# Tuning an antibody against a helix-turn-helix regulator

The surface this antibody covers is polar and rich in charge: neighbouring helices and a connecting loop, lined with glutamate, lysine, glutamine and asparagine. It belongs to a helix-turn-helix transcriptional regulator from Erysipelotrichaceae.

Target sequence: MTQQKGGYMKVDVDKLNEEIQKKEWSINELAKHSGVDKSTISRLLNGRSCSVATAQSLVSALGISSKKAGSIFFGN

Starting antibody Fv: VH: QVQLVQSGAEVKKPGASVKVSCKASGYNFIRSAVHWVRQAPGQGLEWMGYINPLYGKAKYNEKFKGKATMTSDTSASTAYMELSSLRSDDTAVYYCARRPPYTTSLDYWGQGTTVTVSS VL: DIVMTQSPSTLSASVGDRVTITCKASQSIDNDLAWYQQKPGKAPKLLISDASSLQSGVPSRFSGSGSGTEFTLTISSLQPDDFATYFCQQDYEKPLTFGQGTKLEIK

Structure prediction before any mutation:
Amino acid sequence: MTQQKGGYMKVDVDKLNEEIQKKEWSINELAKHSGVDKSTISRLLNGRSCSVATAQSLVSALGISSKKAGSIFFGN
Amino acid sequence: QVQLVQSGAEVKKPGASVKVSCKASGYNFIRSAVHWVRQAPGQGLEWMGYINPLYGKAKYNEKFKGKATMTSDTSASTAYMELSSLRSDDTAVYYCARRPPYTTSLDYWGQGTTVTVSS
Amino acid sequence: DIVMTQSPSTLSASVGDRVTITCKASQSIDNDLAWYQQKPGKAPKLLISDASSLQSGVPSRFSGSGSGTEFTLTISSLQPDDFATYFCQQDYEKPLTFGQGTKLEIK
């Protein structure tokens, strides 16, 4: 079974941090609400790209609108 | 060096209000929330809520909704907490403290502001 | 609200002793626990974050351990400067809550 690859998403870390700050969440709280591992969150906050599935989980947990989500997580 | 400096002690009568200030220096004020914690005489610590200076939004411990109003002035790097309709059981030391992003702790605290409510 | 319960409430000890203070959470808080030291008339001072991460400038005789619901603060060899009140605090969910404190007194 080939793992489905949804593509890479680049991350605007500053904009993502603003959304996390809006919630006043720690990385632990974000991981709890999103179901994304703390290590994965840490890597993308340090500038690494992430999967589409990861981006969708974070957008859902943080309550980010579809419009704003495109400015935070984007293709190449 | 991170520093939070609070306004001086206040003595108030029941029914009055008080506004405590917390001036921040040594960090980017808008990038960390300022939390407020109270300590009644001989008692432990009680979280009251925070102000997020980036958005100007506060969130309160339900116990203090209607009692406390938290605001900020980004041009002055200062957070404020106003307590209304003071009662004698509002007598306490009120601390401001910084909680930066990526943290699970209040890493720097103001020196505290004693508010005494007596008739 | 998550209730944080410290034990003991008061601890008497001598310089050089090893002491342990316990903090229990009413539900799992993973490792979202901080320890603070407070001296009379002073603001609390952060000692440990994330259950075990020592804050910069805090002496290495302080250590923290635990996860889930039970946490400990240990001072391996008490110094005169360590006689104070210690609070644990969970940062797992709002409202943030503190333990009731442990007063560490000279014997």
């Amino acid at each position: 079974m080939t793992q489905q690859k949804g593509g890479y998403m680049k991350v605007d870390v500053d904009k993502l941090n603003e959304e996390i700050q809006k919630k006043e969440w720690s990385i632990n709280e974000l991981a709890k609400h999103s179901g994304v591992d703390k290590s994965t969150i840490s890597r993308l906050l340090n500038g690494r790209s992430c999967s589409v599935a990861t981006a969708q989980s974070l957008v859902s947990a943080l309550g980010i609108s579809s419009k704003k989500a495109g400015s935070i997580f984007f293709g190449n | 060096q991170v520093q939070l400096v609070q306004s001086g002690a206040e003595v108030k009568k029941p029914g009055a209000s008080v506004k405590v200030s917390c001036k921040a220096s040594g960090y980017n004020f808008i990038r960390s929330a300022v939390h407020w914690v109270r300590q009644a005489p001989g008692q432990g610590l009680e979280w009251m809520g925070y102000i997020n200076p980036l958005y100007g939004k506060a969130k309160y411990n339900e116990k203090f909704k209607g009692k406390a109003t938290m605001t900020s002035d980004t041009s002055a790097s200062t957070a404020y907490m106003e307590l209304s309709s003071l009662r004698s059981d509002d007598t306490a030391v009120y601390y401001c403290a910084r909680r930066p992003p990526y943290t699970t702790s209040l890493d720097y605290w103001g020196q505290g502001t004693t508010v005494t409510v007596s008739s | 609200d998550i209730v944080m319960t410290q034990s003991p409430s008061t601890l008497s000890a001598s310089v050089g002793d090893r002491v342990t203070i316990t903090c229990k959470a009413s539900q799992s808080i993973d490792n979202d626990l901080a320890w603070y030291q407070q001296k009379p008339g002073k603001a609390p001072k952060l000692l440990i974050s994330d259950a075990s991460s020592l804050q910069s400038g805090v002496p290495s005789r302080f250590s923290g351990s635990g996860s889930g619901t039970e946490f400990t603060l240990t001072i391996s060899s008490l110094q005169p400067d360590d006689f104070a009140t210690y609070f644990c605090q969970q940062d797992y969910e709002k409202p943030l809550t503190f333990g009731q404190g442990t007063k560490l007194e000279i014997k």

Binder residues are marked HC (heavy chain) or LC (light chain), and unmarked residues are the target's. Numbering runs sequentially along each chain. All structures and outcomes here are computed, not measured. Each variant is built on and compared with the current lead, initially the starting design.

## HC R31->H, HC L54->F and LC D32->Y

HC R31 forms a salt bridge with target E18, HC L54 rests against E18 and Q21, and LC D32 hydrogen-bonds to N28. Does the binder attach better after these three mutations?

Prediction: No, it attaches less well. No reliable pose emerges. The new rings may crowd the interface, but their effects cannot be separated.

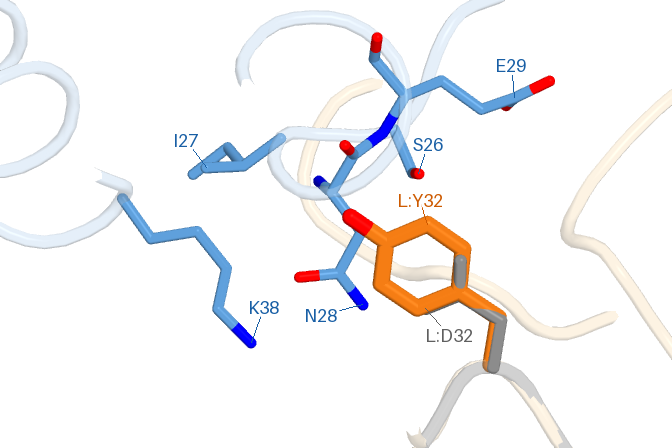
LC D32->Y is overlaid on the earlier pose near target N28 and K38, with the old side chain gray, the new one orange and target residues blue. Here and below, any dashes link polar atoms that lie close in one sampled model; some don't hold up in repeat predictions, and the text doesn't count them.

## LC Y92->E

LC Y92, in CDR-L3, lies against target K32. Does glutamate here raise, lower or preserve binding?

Prediction: It lowers it. The binder's placement becomes uncertain. An acid beside a lysine looks attractive, but the ring's contact with the lysine may be worth more.

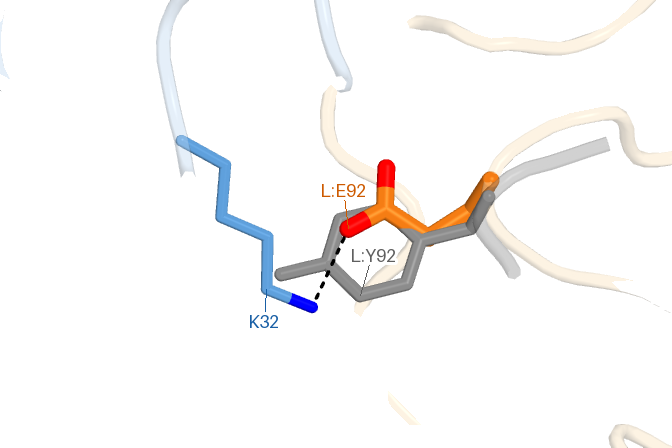
LC Y92->E is shown beside target K32.

## LC N31->Y

LC N31, in CDR-L1, hydrogen-bonds to target N28. Tyrosine in its place: keep or toss?

Prediction: Toss, as binding worsens. Tyrosine may be too bulky here, though without a dependable pose that remains a guess.

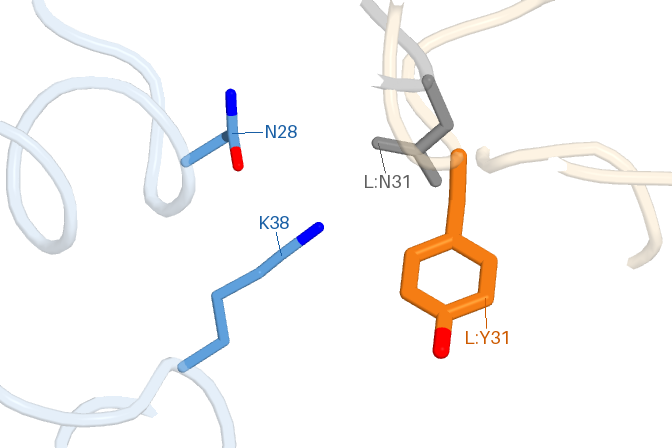
LC N31->Y is shown with target N28 and K38.

## HC L54->Y, HC R99->D and LC N31->L

HC L54 touches target E18 and Q21, HC R99 forms salt bridges with E24 and E29, and LC N31 bonds to N28. How does replacing all three compare with the current lead?

Prediction: It probably underperforms. The complex has no convincing arrangement. Putting an acid near the glutamates is a plausible cause, but the other mutations could also contribute.

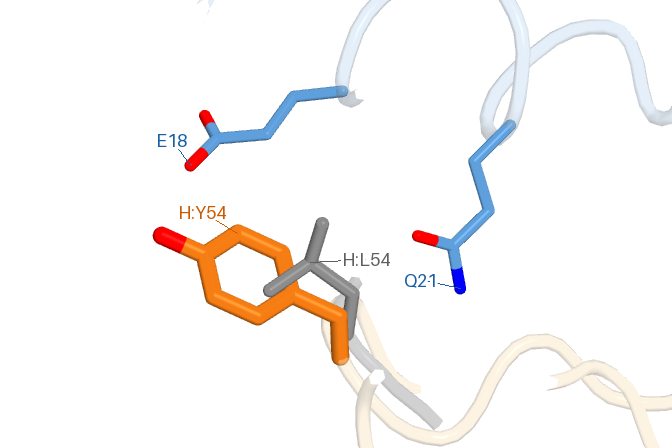
HC L54->Y is overlaid on the earlier pose beside target E18 and Q21.

## LC D32->S

LC D32, in CDR-L1, presses against target N28 and hydrogen-bonds to it. Does serine give better affinity?

Prediction: Yes, better affinity, and this becomes the current lead. Serine keeps the hydrogen bond with less bulk and no charge. Elsewhere, HC A33 meets E24 and HC Y102 gains a backbone-to-backbone hydrogen bond with I27, suggesting that the binder settles more snugly.

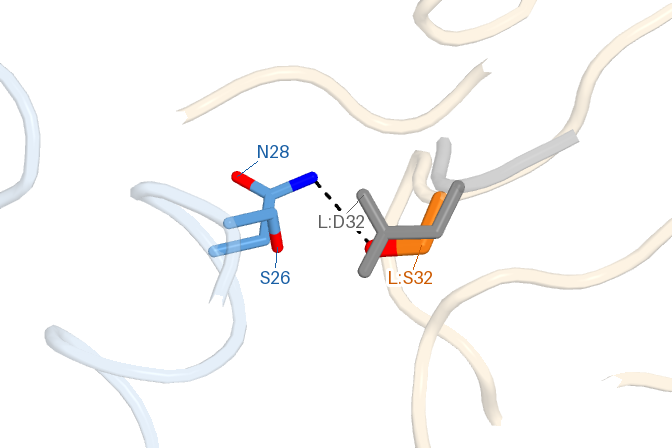
LC D32->S is shown with target S26 and N28.

## HC N52->Q

HC N52, in CDR-H2, hydrogen-bonds to the side chain and backbone of target Q21. Does binding rise with the longer glutamine?

Prediction: No, it stays flat, so the lead is unchanged. Glutamine keeps those bonds, leans on Q21 and bonds to E24, while the HC R31 backbone bonds to Q21. HC L54 loses contact with E18, which may offset the gains.

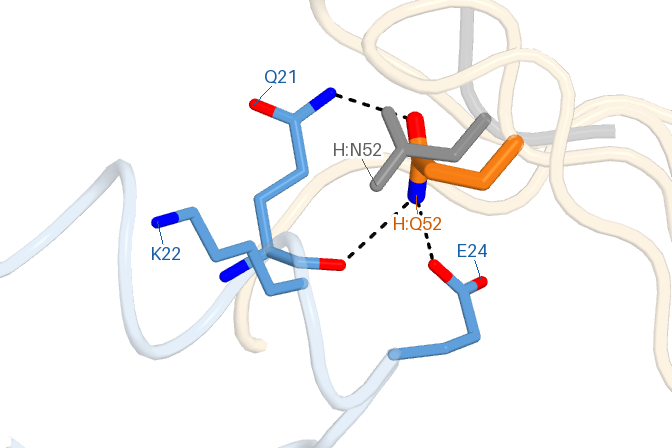
HC N52->Q is shown with target Q21, K22 and E24.

## HC T104->G

HC T104, in CDR-H3, only grazes target S26 and N28. Does the binder attach better with glycine here?

Prediction: Yes, it attaches better, and the mutation carries forward. Glycine just brushes S26. LC D50 replaces LC N31 as a hydrogen-bond partner of N28, and LC D91 no longer sits close to the like-charged E29. Removing the side chain may let the neighbouring light chain fit more comfortably.

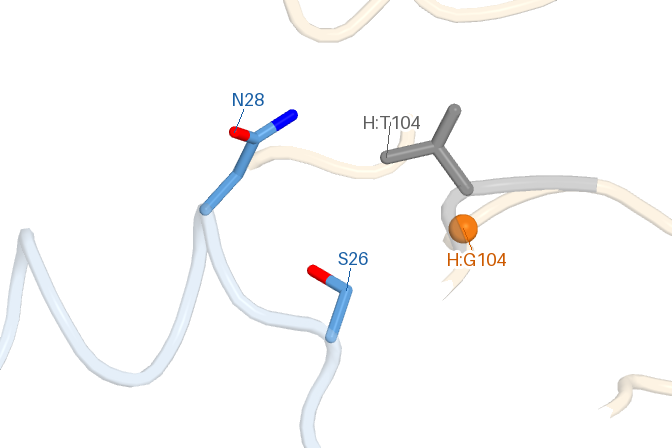
HC T104->G is shown near target S26 and N28.

## LC S32->Y

LC S32 hydrogen-bonds to target N28. Does tyrosine raise, lower or preserve binding?

Prediction: It lowers it sharply. No trustworthy pose remains, as in the earlier variant containing this tyrosine. Both side chains offer a hydroxyl, so the likely problem is the size of the ring.

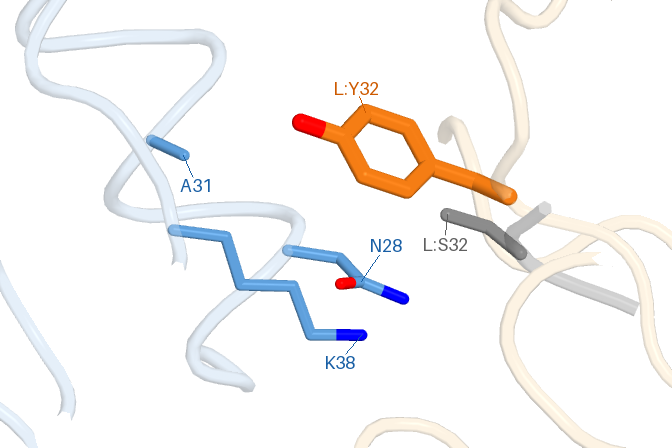
LC S32->Y is shown with target N28, A31 and K38.

## HC Y55->D

HC Y55, in CDR-H2, rests against target K22. Aspartate instead: keep or toss?

Prediction: Keep, as binding improves, making this the current lead. Aspartate hardly reaches K22, so direct contacts do not explain the gain. Longer-range attraction to the lysine may help.

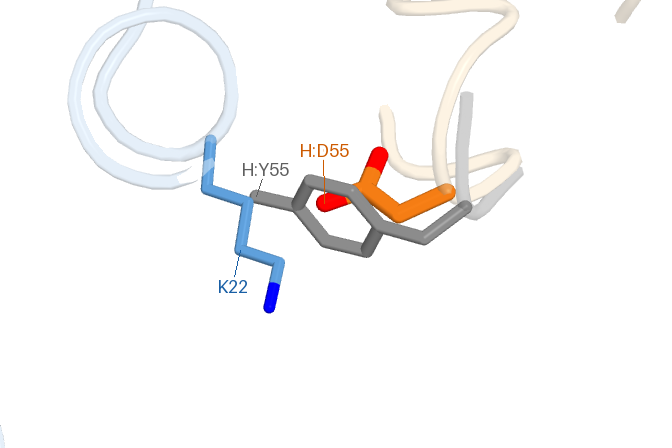
HC Y55->D is shown beside target K22.

## LC Y92->D, LC E93->D and LC K94->N

In CDR-L3, LC Y92 holds target K32 through packing and a backbone hydrogen bond, and LC E93 pairs with its charge. LC K94 forms a salt bridge with E29 and bonds to the E24 backbone. How does this triple mutation compare with the current lead?

Prediction: It probably underperforms, by a wide margin. The new aspartates form salt bridges with K32, and LC D30 gains one with K38, but LC N94 only skims E29. Losing the lysine's bonds, the tyrosine ring or both may outweigh the added charge pairs.

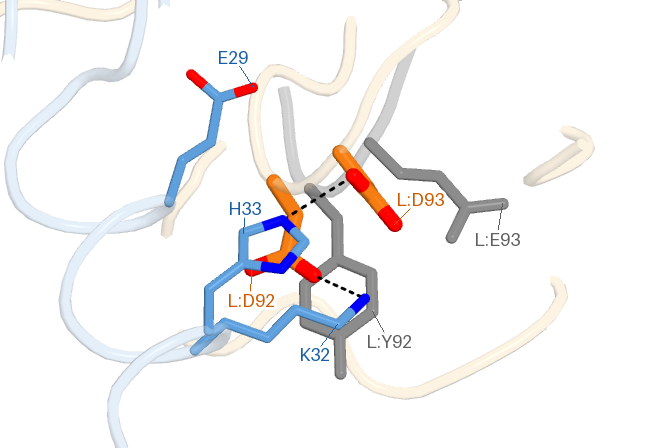
LC Y92->D and LC E93->D are shown with target E29, K32 and H33.

## HC R99->W

HC R99, in CDR-H3, pairs with target E24 and E29 and hydrogen-bonds to the E24 backbone. Does tryptophan give better affinity?

Prediction: No, far poorer affinity. The ring lies against S26 and the light chain gains contacts with S26 and N28, while HC Y102 loses its packing with I27. The gains apparently cannot replace a positive charge at the glutamates.

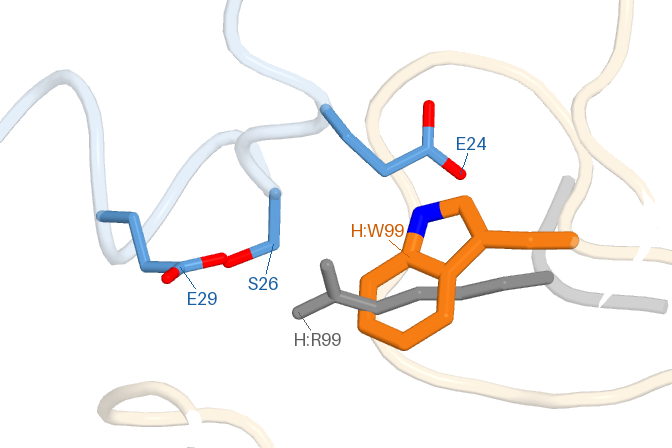
HC R99->W is shown with target E24, S26 and E29.

## HC P101->K

HC P101, in CDR-H3, has no lasting contact with the target. Does binding rise with lysine?

Prediction: No, it stays flat, and proline remains. Lysine reaches target N17, but that touch seems to add little.

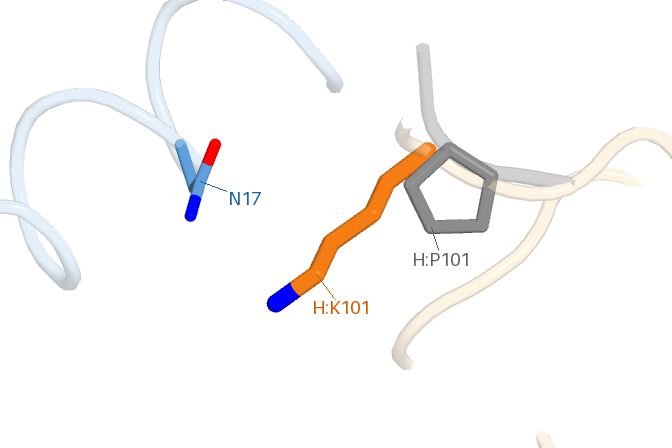
HC P101->K is shown beside target N17.

## HC P100->N

Its neighbour HC P100 also lacks a consistent target contact. Does the binder attach better with asparagine?

Prediction: No, about as before, so the lead stands. Asparagine finds no steady partner either. The backbones of HC P101 and HC T103 gain hydrogen bonds to I27 and N28 respectively, while HC Y102 leaves N17 and LC S32 loses its bond to N28. These shifts may cancel out.

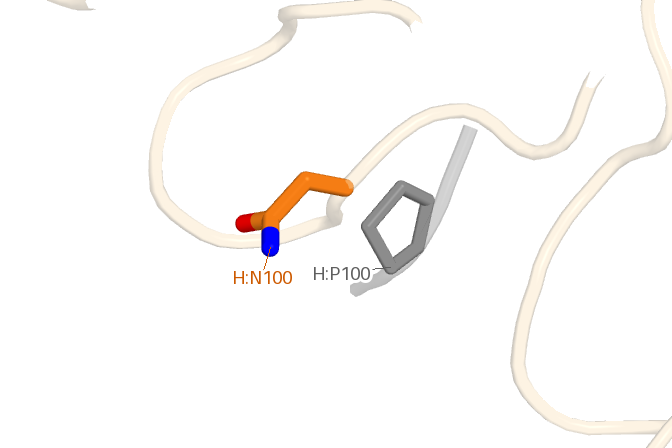
HC P100->N is shown with no target residue close enough to draw.

## HC D55->E

HC D55 sits just within reach of target K22. Does the longer glutamate raise, lower or preserve binding?

Prediction: It preserves it, and aspartate stays. Glutamate lies against K22, as tyrosine does in the starting design. Taken together, the three residues suggest that negative charge matters more here than packing.

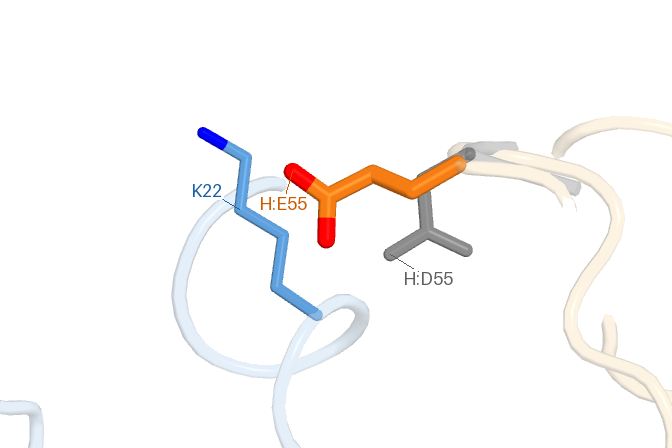
HC D55->E is shown beside target K22.

## HC R99->F

HC R99 still bridges target E24 and E29 in the current lead. Phenylalanine here: keep or toss?

Prediction: Toss, as binding worsens greatly. Like tryptophan, it settles against S26 and gives up the salt bridges, with similar shifts nearby. LC Y92 also loses its backbone bond to K32. Two different rings faring so poorly point to arginine's charge and hydrogen bonding as the likely need.

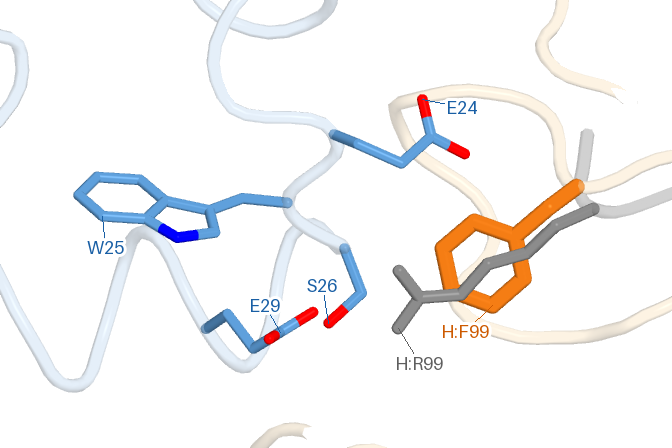
HC R99->F is shown with target E24, W25, S26 and E29.

## HC P100->N, LC D50->Q and LC D91->N

HC P100 has no stable target partner, LC D50 in CDR-L2 hydrogen-bonds to N28, and LC D91 in CDR-L3 grazes S26, N28 and E29. Does binding rise when all three become amides?

Prediction: Yes, it rises, and all three carry forward. HC N100 makes no steady contact, LC Q50 brushes I27 and N28, and LC N91 brushes S26 and E29. HC R99 now packs against E24 and LC K94 gains a salt bridge to it, while HC H35 loses its packing there and HC Y102 leaves N17.

Removing acids near an acidic patch may be what helps. HC P100->N alone changes little, which hints at the light-chain pair, but the three could act together.

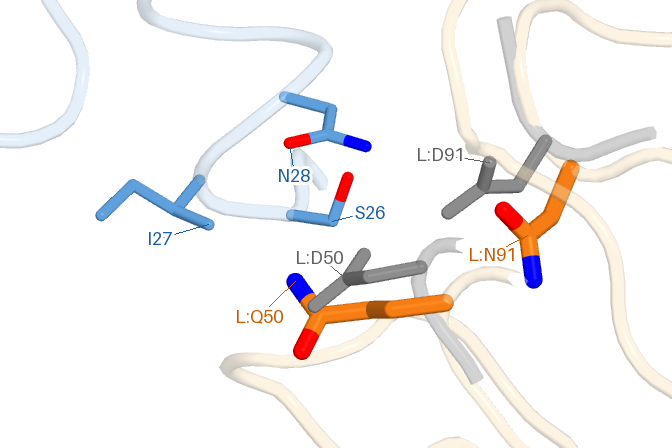
LC D91->N and LC D50->Q are shown with target S26, I27 and N28.

## The resulting design

The best design combines HC Y55->D, HC P100->N, HC T104->G, LC D32->S, LC D50->Q and LC D91->N. It is predicted to bind far better than the start, and its interface is modelled with confidence.

Final sequence: VH: QVQLVQSGAEVKKPGASVKVSCKASGYNFIRSAVHWVRQAPGQGLEWMGYINPLDGKAKYNEKFKGKATMTSDTSASTAYMELSSLRSDDTAVYYCARRNPYTGSLDYWGQGTTVTVSS VL: DIVMTQSPSTLSASVGDRVTITCKASQSIDNSLAWYQQKPGKAPKLLISQASSLQSGVPSRFSGSGSGTEFTLTISSLQPDDFATYFCQQNYEKPLTFGQGTKLEIK

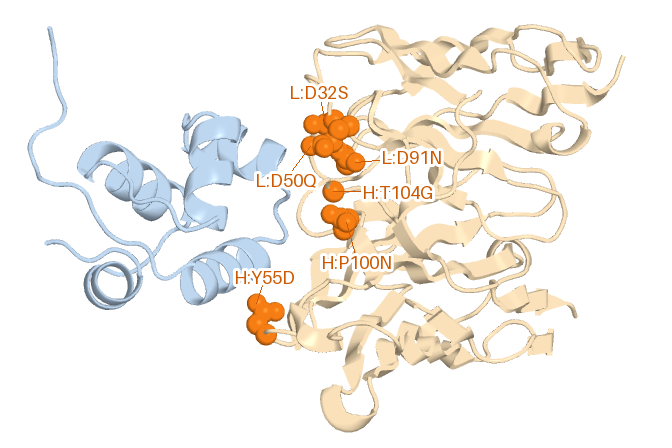
The final complex shows the target in pale blue and the binder in pale orange, with side chains that differ from the start as orange spheres.

## What this target wants from a binder

The predictions favor positive charge facing target E24 and E29. The clearest case is HC R99, while the evidence for LC K94 comes from its contacts and a combined mutation. HC A33, HC H35 and HC Y50 also surround E24, though no variant changes them.

Along the target's E18 to K22 stretch, the models pair HC R31 with E18, accept either amide at HC 52 for Q21, and prefer an acid to tyrosine at HC 55. Across the site, they place HC Y102 on I27 and favor tyrosine at LC 92 against K32, with LC E93 supplying the salt bridge.

Near target S26 and N28, small or neutral residues fare best: serine at LC 32, glycine at HC 104 and, as part of a combination, amides at LC 50 and LC 91. The predictions argue against tyrosine at LC 31 or LC 32, aromatic rings at HC 99, and an acid at LC 92. New contacts alone are a poor guide, since several variants add them with no predicted gain in binding.